The starting design was a 118-residue nanobody (VHH) directed against a DUF6314 domain-containing protein from Rhodobacterales. All structures and binding effects described here were computed, and none was measured. Residues are numbered sequentially along each chain, not by an antibody scheme.

Target sequence: MMLTAEDFLGDWQISREISDFRLKQTGTLEGRARFVQENGCVHYAEAGTLRFAGGAPLTAERRYLWTFTDGEVLVAYDDGAPFHSFAIAETVQATPHLCGEDMYHGTYLFGSFPDWEVLWSVKGPRKDYRSVTRYRRA

Starting design: QVQLVESGGGLVRPGGSLRLSCAASGSIFDFNRMGWYRQAPGKQRELVARINLDGYIKYADSVKGRFTISRDNAKNAVYLQMNSLKPEDTAVYYCNAIYEDYAIKEYWGQGTQVTVSS

Folding the sequences together gives this model.
Amino acid sequence: MMLTAEDFLGDWQISREISDFRLKQTGTLEGRARFVQENGCVHYAEAGTLRFAGGAPLTAERRYLWTFTDGEVLVAYDDGAPFHSFAIAETVQATPHLCGEDMYHGTYLFGSFPDWEVLWSVKGPRKDYRSVTRYRRA
Amino acid sequence: QVQLVESGGGLVRPGGSLRLSCAASGSIFDFNRMGWYRQAPGKQRELVARINLDGYIKYADSVKGRFTISRDNAKNAVYLQMNSLKPEDTAVYYCNAIYEDYAIKEYWGQGTQVTVSS
């Protein structure tokens, strides 16, 4: 499997399911993501509506920079700080990211591209949650 | 509730120094990012410096080499040492903190005035 930046560019519908084990709640996010190539990087931006049972909807945003090099993707925060990296494969675990005492594990599922998924598992002193984000072309 | 309280602003002559402090109170102690923004009258708020929980730092070009950001995670605080101050640094300085989980939560302080004039 070989995916390049061009395969990701443009608009995506996203659907996210969240399981928060510390707060004992589940939630969803429905929204859009966009990849735009600029200055040698691919800018990732997402926005959507986050909902938990019984609560008011919340606006949620997230931004990253993706750099594609030799079958690998380097992901950074929007300020350039490194976050994690992963190889292009049908299923791949990204390198773990330690932020303070919080450990972030990501898994990318590209086997049904252009439909794809990202699994997050986050654990720390005040965080214990998992999420699944499903991407489909808009 | 999370509150950010700034201190250390004031009036200083060009070439002088000030140290800004911001302490966070409330239930969040491990902000992913903390930093300082400033807004001069008639201008847009701009990033001055930001420091991430893993130690990554970003400065605005206009302050590089003159300003130093640091954080004390045990005290849940962020600091801005401002040296070689210029009249152009005159602004209200705002503490900013971001907590990231499955969404971004952003918090702002009330601001502290820094005035650089002869």

All three CDRs met the target. In CDR1, F29 lay against target R126 and D30 formed a salt bridge with it, while R33 paired with target D78. In CDR2, R50 paired with target D79, L53 rested on target C99 and G100, and Y56 covered target D79 to A81. CDR3 made backbone hydrogen bonds to target R62, K127 and Y129, and placed Y102 among target I18, D20, F52 and Y129. Each step made replacements in the current lead, initially this design.

## Step 1: N32D and D101G

N32D and D101G weakened the modelled interaction, and were not kept. N32 had only grazed target C99, Y104 and K127, while D101 had rested on target Y129 and hydrogen-bonded through its backbone to target R62 and Y129. The variant could not be placed reliably, so its contacts were unknown.

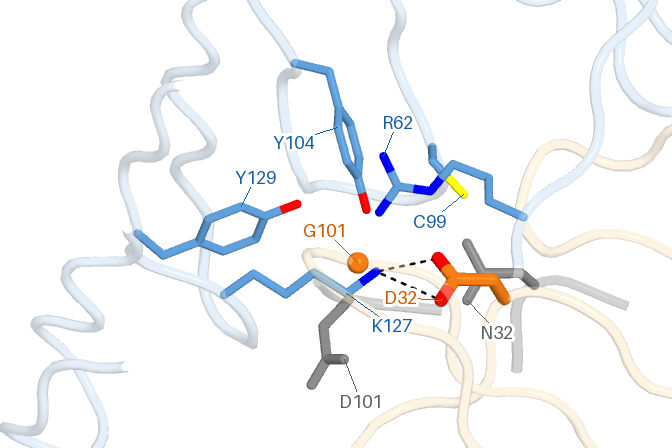
N32D and D101G near target R62, C99, K127 and Y129, with old side chains gray, new ones orange and target residues blue. Each close-up shows one of several predicted models, with close polar atoms joined by dashes; only those that persist from model to model count as bonds in the text.

## Step 2: D54T and I104T

With D54T and I104T, the modelled interaction grew stronger. In CDR2, D54 had scarcely reached the target, whereas T54 lay against target C99. In CDR3, T104 exchanged the isoleucine's packing on target E61 for hydrogen bonds to that strand's backbone. A like-charge approach between binder D30 and target D102 also disappeared. Any of these changes could have helped, and the variant became the current lead.

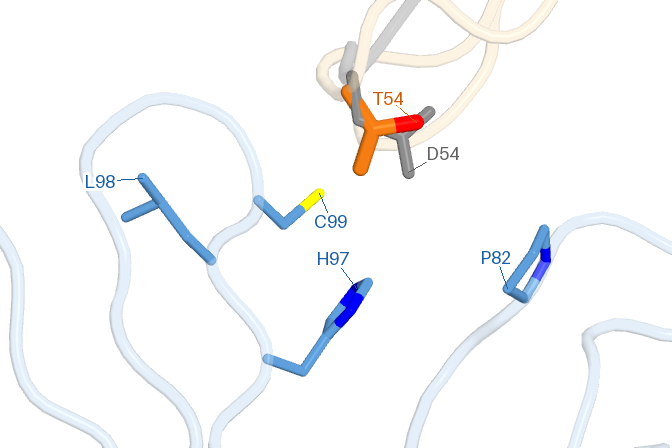
D54T beside target P82, H97, L98 and C99.

## Step 3: F29I and A103P

F29I and A103P left the modelled interaction essentially unchanged, and the lead stood. P103 extended the alanine's contact with target A60 to target L58. However, I29 largely lost the phenylalanine's contact with target R126, and binder D101 came away from target Y129. Gains and losses may have cancelled.

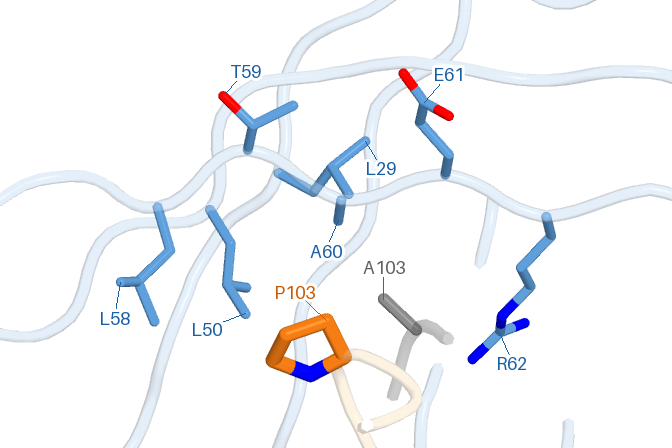
A103P near target L58, A60 and E61.

## Step 4: T54I and Y56R

The modelled interaction weakened with T54I and Y56R, which were discarded. T54 had contacted target C99, and Y56 had lain over target A81 and P82. A flexible, charged arginine may suit that small nonpolar patch less than a flat ring, although no dependable pose was obtained.

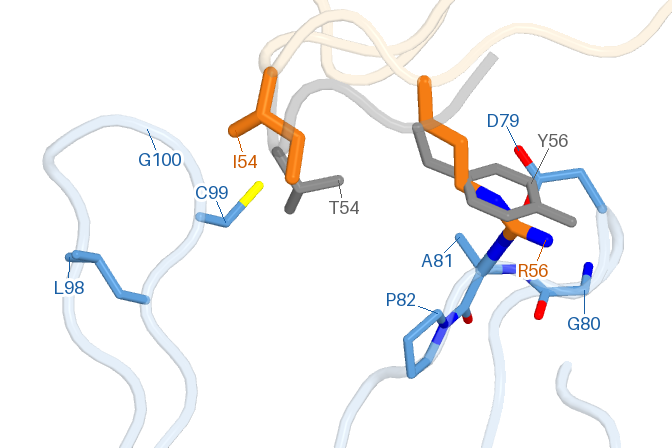
T54I and Y56R near target A81, P82 and C99.

## Step 5: N32T and Y56A

N32T with Y56A made the modelled interaction much weaker, and neither was retained. N32 had rested on target C99. Alanine removed the ring covering target A81 and P82, a plausible cause, but the binder's position became too uncertain to check this.

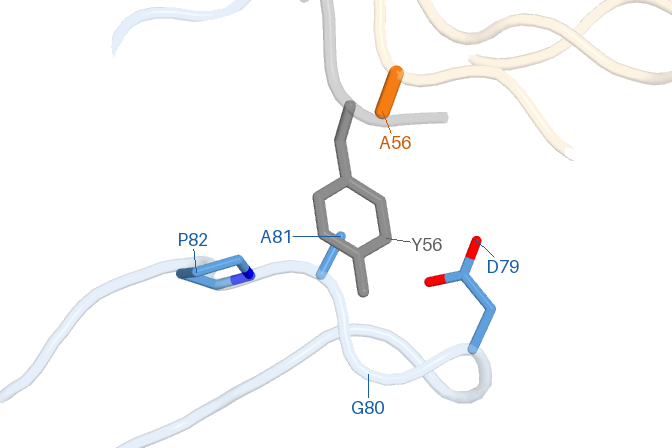
Y56A beside target D79, G80, A81 and P82.

## Step 6: D30A and Y56V

Combining D30A and Y56V sharply weakened the modelled interaction, leaving the lead in place. Alanine could not keep the salt bridge to target R126, and valine, although hydrophobic, offered target A81 and P82 much less surface than tyrosine. No reliable complex emerged to separate these effects.

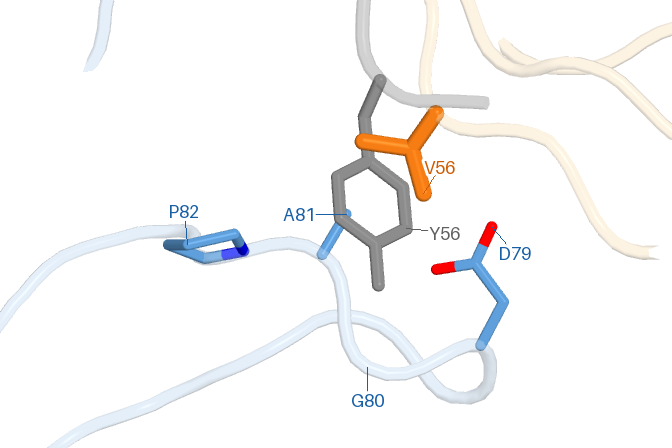
Y56V beside target D79, G80, A81 and P82.

## Step 7: D30I and Y99R

D30I and Y99R gave a weaker modelled interaction and were dropped. Isoleucine removed the charge paired with target R126, and arginine put a positive charge where the CDR3 tyrosine had lain against target K127. Both may have suited this basic patch poorly, though the pose was unresolved.

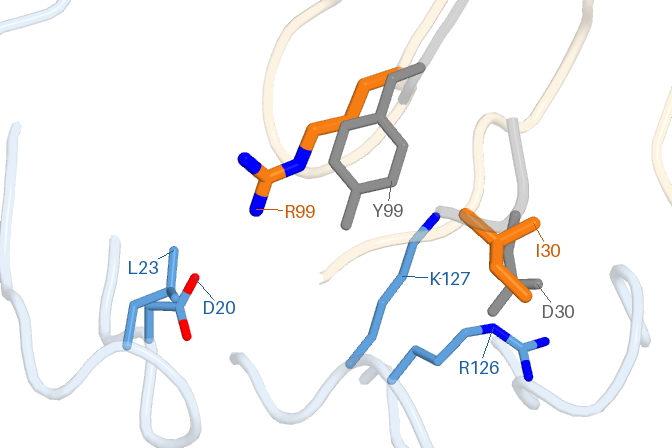
D30I and Y99R near target R126 and K127.

## Step 8: D101Y and Y102F

After D101Y and Y102F, the modelled interaction was far weaker, and the lead was kept. D101 had lain against target Y129. Phenylalanine preserved the ring that had fitted among target I18, F52 and Y129, but lacked the hydroxyl for bonding to target D20. The new contacts could not be established.

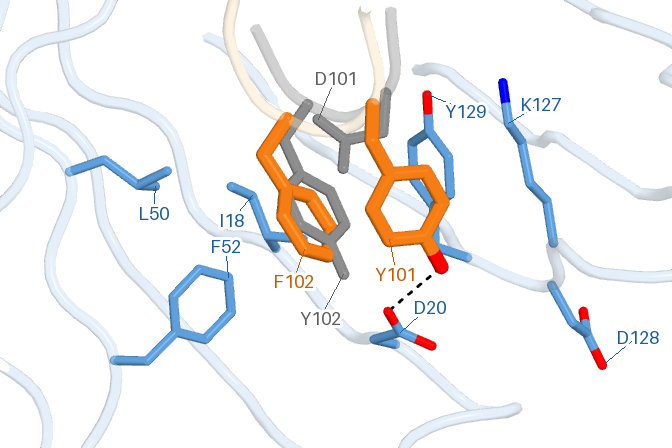
D101Y and Y102F near target I18, D20, F52 and Y129.

## Step 9: D101G and A103I

D101G paired with A103I weakened the modelled interaction and was set aside. G101 kept the backbone bonds to target R62 and Y129 but no longer rested on the latter's ring, while I103 reached target L50 as well as A60. Lost packing or glycine's flexibility may have outweighed the added hydrophobic contact.

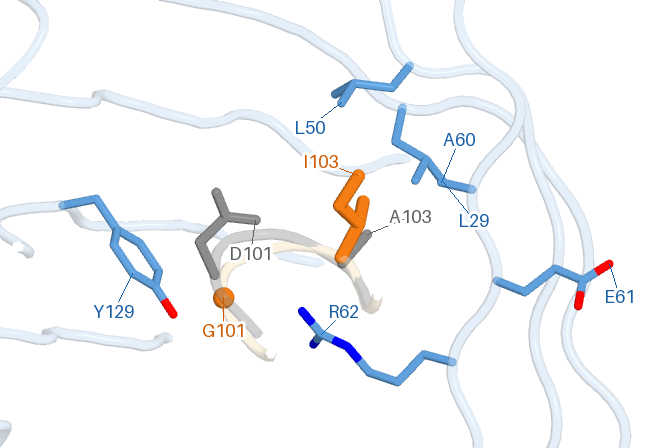
D101G and A103I near target L50, A60, R62 and Y129.

## Step 10: D30Q and Y102T

A large weakening of the modelled interaction followed D30Q and Y102T, and neither was adopted. Glutamine lacked the charge to pair with target R126, and threonine was probably too short to span the pocket from target F52 to D20. The prediction did not settle on a trustworthy placement.

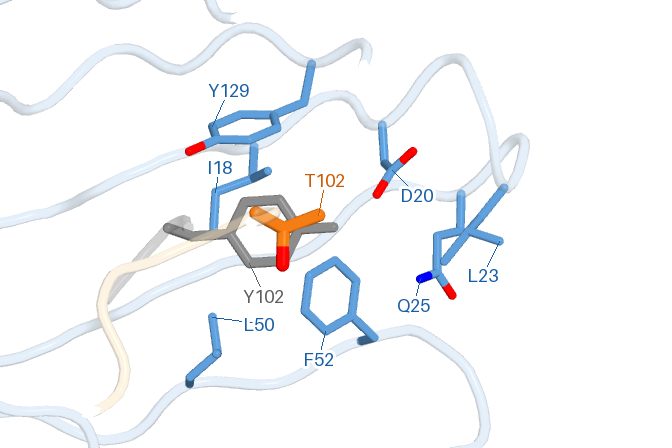
Y102T among target I18, D20, F52 and Y129.

## Step 11: F29Q and Y102F

F29Q and Y102F produced a weaker modelled interaction, so the lead stayed. Q29 hardly reached target R126. F102 still sat among target I18, F52 and Y129 and gained target L50, but lost the hydrogen bond to target D20. That suggested a role for the hydroxyl, although the loss of F29 may also have mattered.

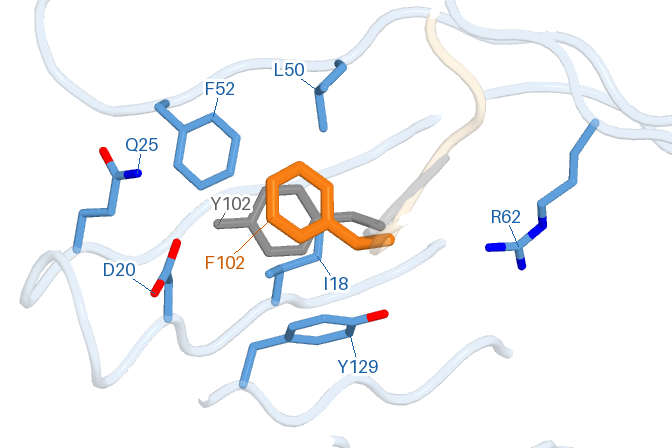
Y102F among target I18, D20, L50, F52 and Y129.

## Step 12: Y102Q and A103I

The modelled interaction held roughly steady with Y102Q and A103I, which were not carried forward. Q102 gave up target D20 and F52 but touched target I18 and hydrogen-bonded to target Y129, while I103 stayed on target A60. Binder Y99 and E100 lost their contacts with target K127, which formed a salt bridge with binder D101 instead. This rearrangement may have compensated for the missing ring.

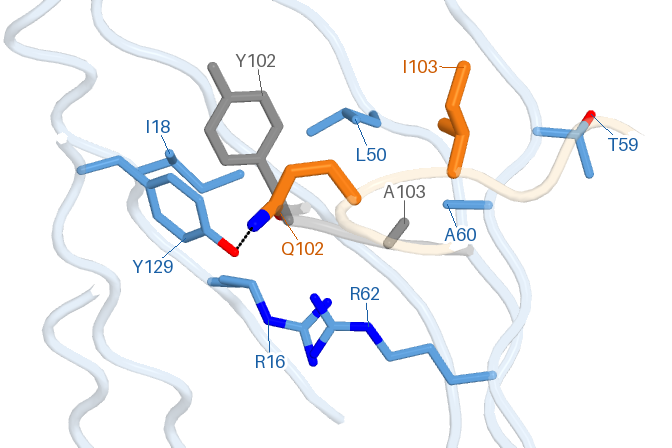
Y102Q and A103I near target I18, A60 and Y129.

## Step 13: D101S and Y102F

D101S together with Y102F greatly weakened the modelled interaction, and both were rejected. Serine shortened the side chain beside target Y129, and phenylalanine again removed the hydroxyl that had bonded to target D20. Without a credible pose, neither could be singled out.

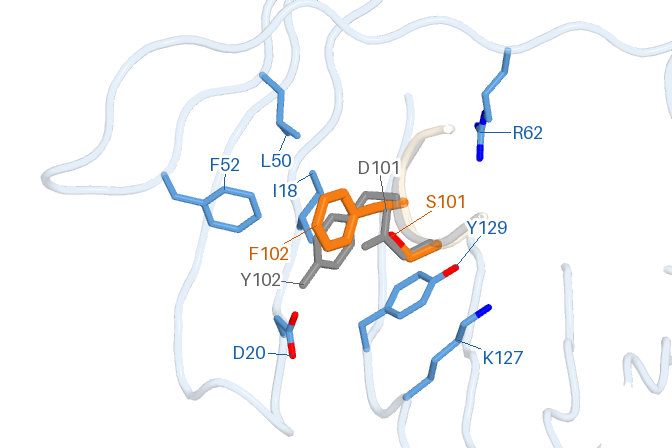
D101S and Y102F near target D20, F52, R62 and Y129.

## Step 14: N52H and Y102D

With N52H and Y102D the modelled interaction became weaker, and the lead was unchanged. N52 in CDR2 had only brushed target Y77, D79 and A81. Aspartate at binder position 102 would have brought a negative charge into a largely nonpolar pocket near target D20, a likely mismatch, though the binding geometry remained uncertain.

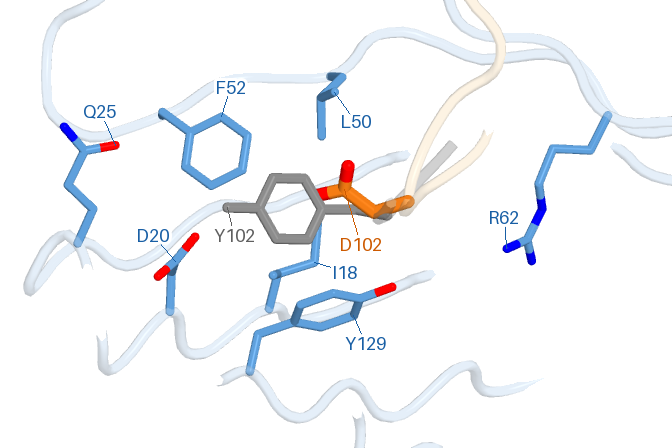
Y102D among target I18, D20, L50, F52 and Y129.

## Step 15: T54N and A103D

T54N and A103D strengthened the modelled interaction. N54 traded contact with target C99 for hydrogen bonds to the backbone of target L98 and G100. D103 stayed on target A60 and bonded to the backbone of target E61, while binder T104 lost its backbone-to-backbone bond there. Binder Y102 gained a hydrogen bond to target Q25 and lost one to target R16. Short polar side chains apparently suited the exposed backbone, and the pair entered the current lead.

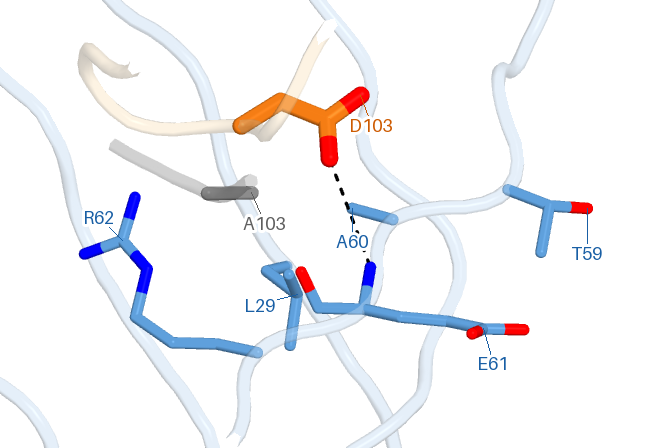
A103D beside target T59, A60, E61 and R62.

## Step 16: K58F and D101W

The modelled interaction became stronger with K58F and D101W, and this variant took over as the current lead. Binder F58, like the lysine, only skimmed target D79. W101 lost the backbone bond to target R62 and kept that to target Y129, while its broad indole lay against target L23 and K127. Binder Y102 also reached target L50, and binder T104 regained its backbone pairing with target E61. The contacts pointed to tryptophan, but it was not tested alone.

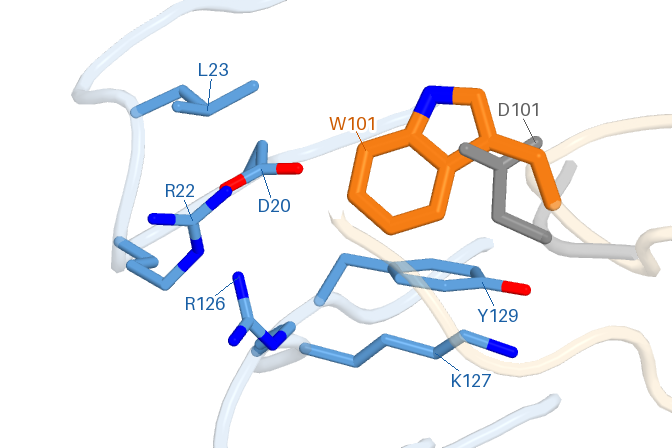
D101W near target L23, K127 and Y129.

## Step 17: N32D and E100D

N32D and E100D made little difference to the modelled interaction and were not kept. D32 still touched target C99 but sat near the like charge of target D102. The shorter binder D100 retained the backbone bond to target K127 and lost contact with target Y77, and binder R33 lost a salt bridge to target D79. The contacts did not explain why these losses cost so little.

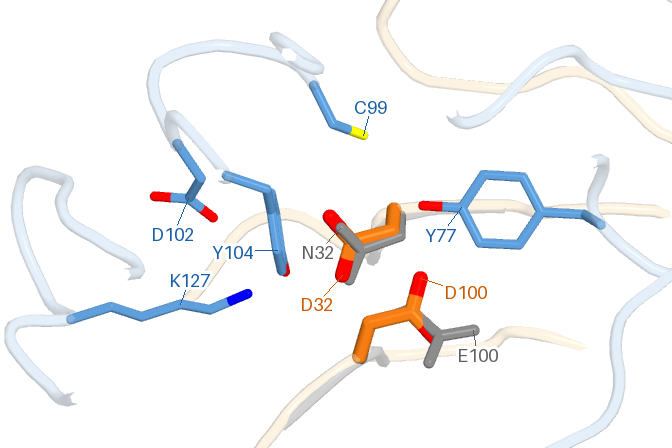
N32D and E100D near target Y77, C99, D102 and K127.

## Step 18: D30T and K105R

D30T and K105R left the modelled interaction about level, and the lead remained. By then D30 had no persistent target contact, and threonine made none either. At the end of CDR3, R105 came just within reach of target L50, L58 and T59, where lysine had made no lasting contact. Both positions appeared peripheral in this lead.

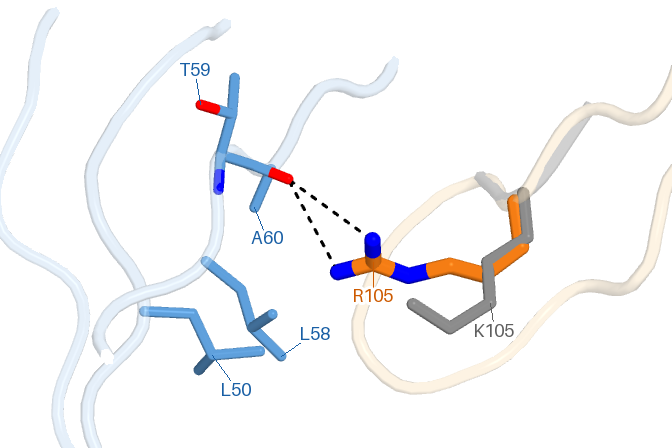
K105R near target L50, L58, T59 and A60.

## Final design

The best design was the lead from step 16, which differed from the start by D54N, K58F, D101W, A103D and I104T. Its modelled interaction was far stronger than the starting design's, and its interface was predicted with confidence.

Final sequence: QVQLVESGGGLVRPGGSLRLSCAASGSIFDFNRMGWYRQAPGKQRELVARINLNGYIFYADSVKGRFTISRDNAKNAVYLQMNSLKPEDTAVYYCNAIYEWYDTKEYWGQGTQVTVSS

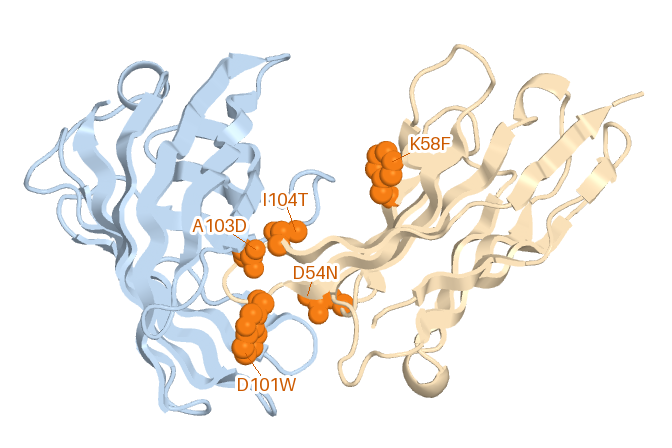
The whole final complex, with the target pale blue, the binder pale orange and side chains that differ from the start as orange spheres.

## What the predictions favored

Because replacements came in pairs, preferences at single positions remain inferences. In CDR3, the predictions favored tryptophan at binder position 101 against target L23 and K127, with Y99 also resting on that lysine. They favored tyrosine at 102, its ring among target I18, L50, F52 and Y129 and its hydroxyl available to target D20 and Q25. Glutamine was tolerated there alongside A103I and rearranged contacts.

Short polar side chains were favored beside exposed target backbone: binder N54 at target L98 and G100, and binder D103 and T104 along target A60 and E61. Binder Y56 supplied a flat ring over target G80 to P82, and binder L53 a nonpolar contact with target C99 and G100. Binder R33 and R50, never varied, gave positive charge to the acidic loop at target D78 and D79.

The replacements to avoid, each seen only in variants with weaker predicted binding, were alanine, valine or arginine at binder position 56, arginine at 99, glycine, serine or tyrosine at 101, and phenylalanine, threonine or aspartate at 102.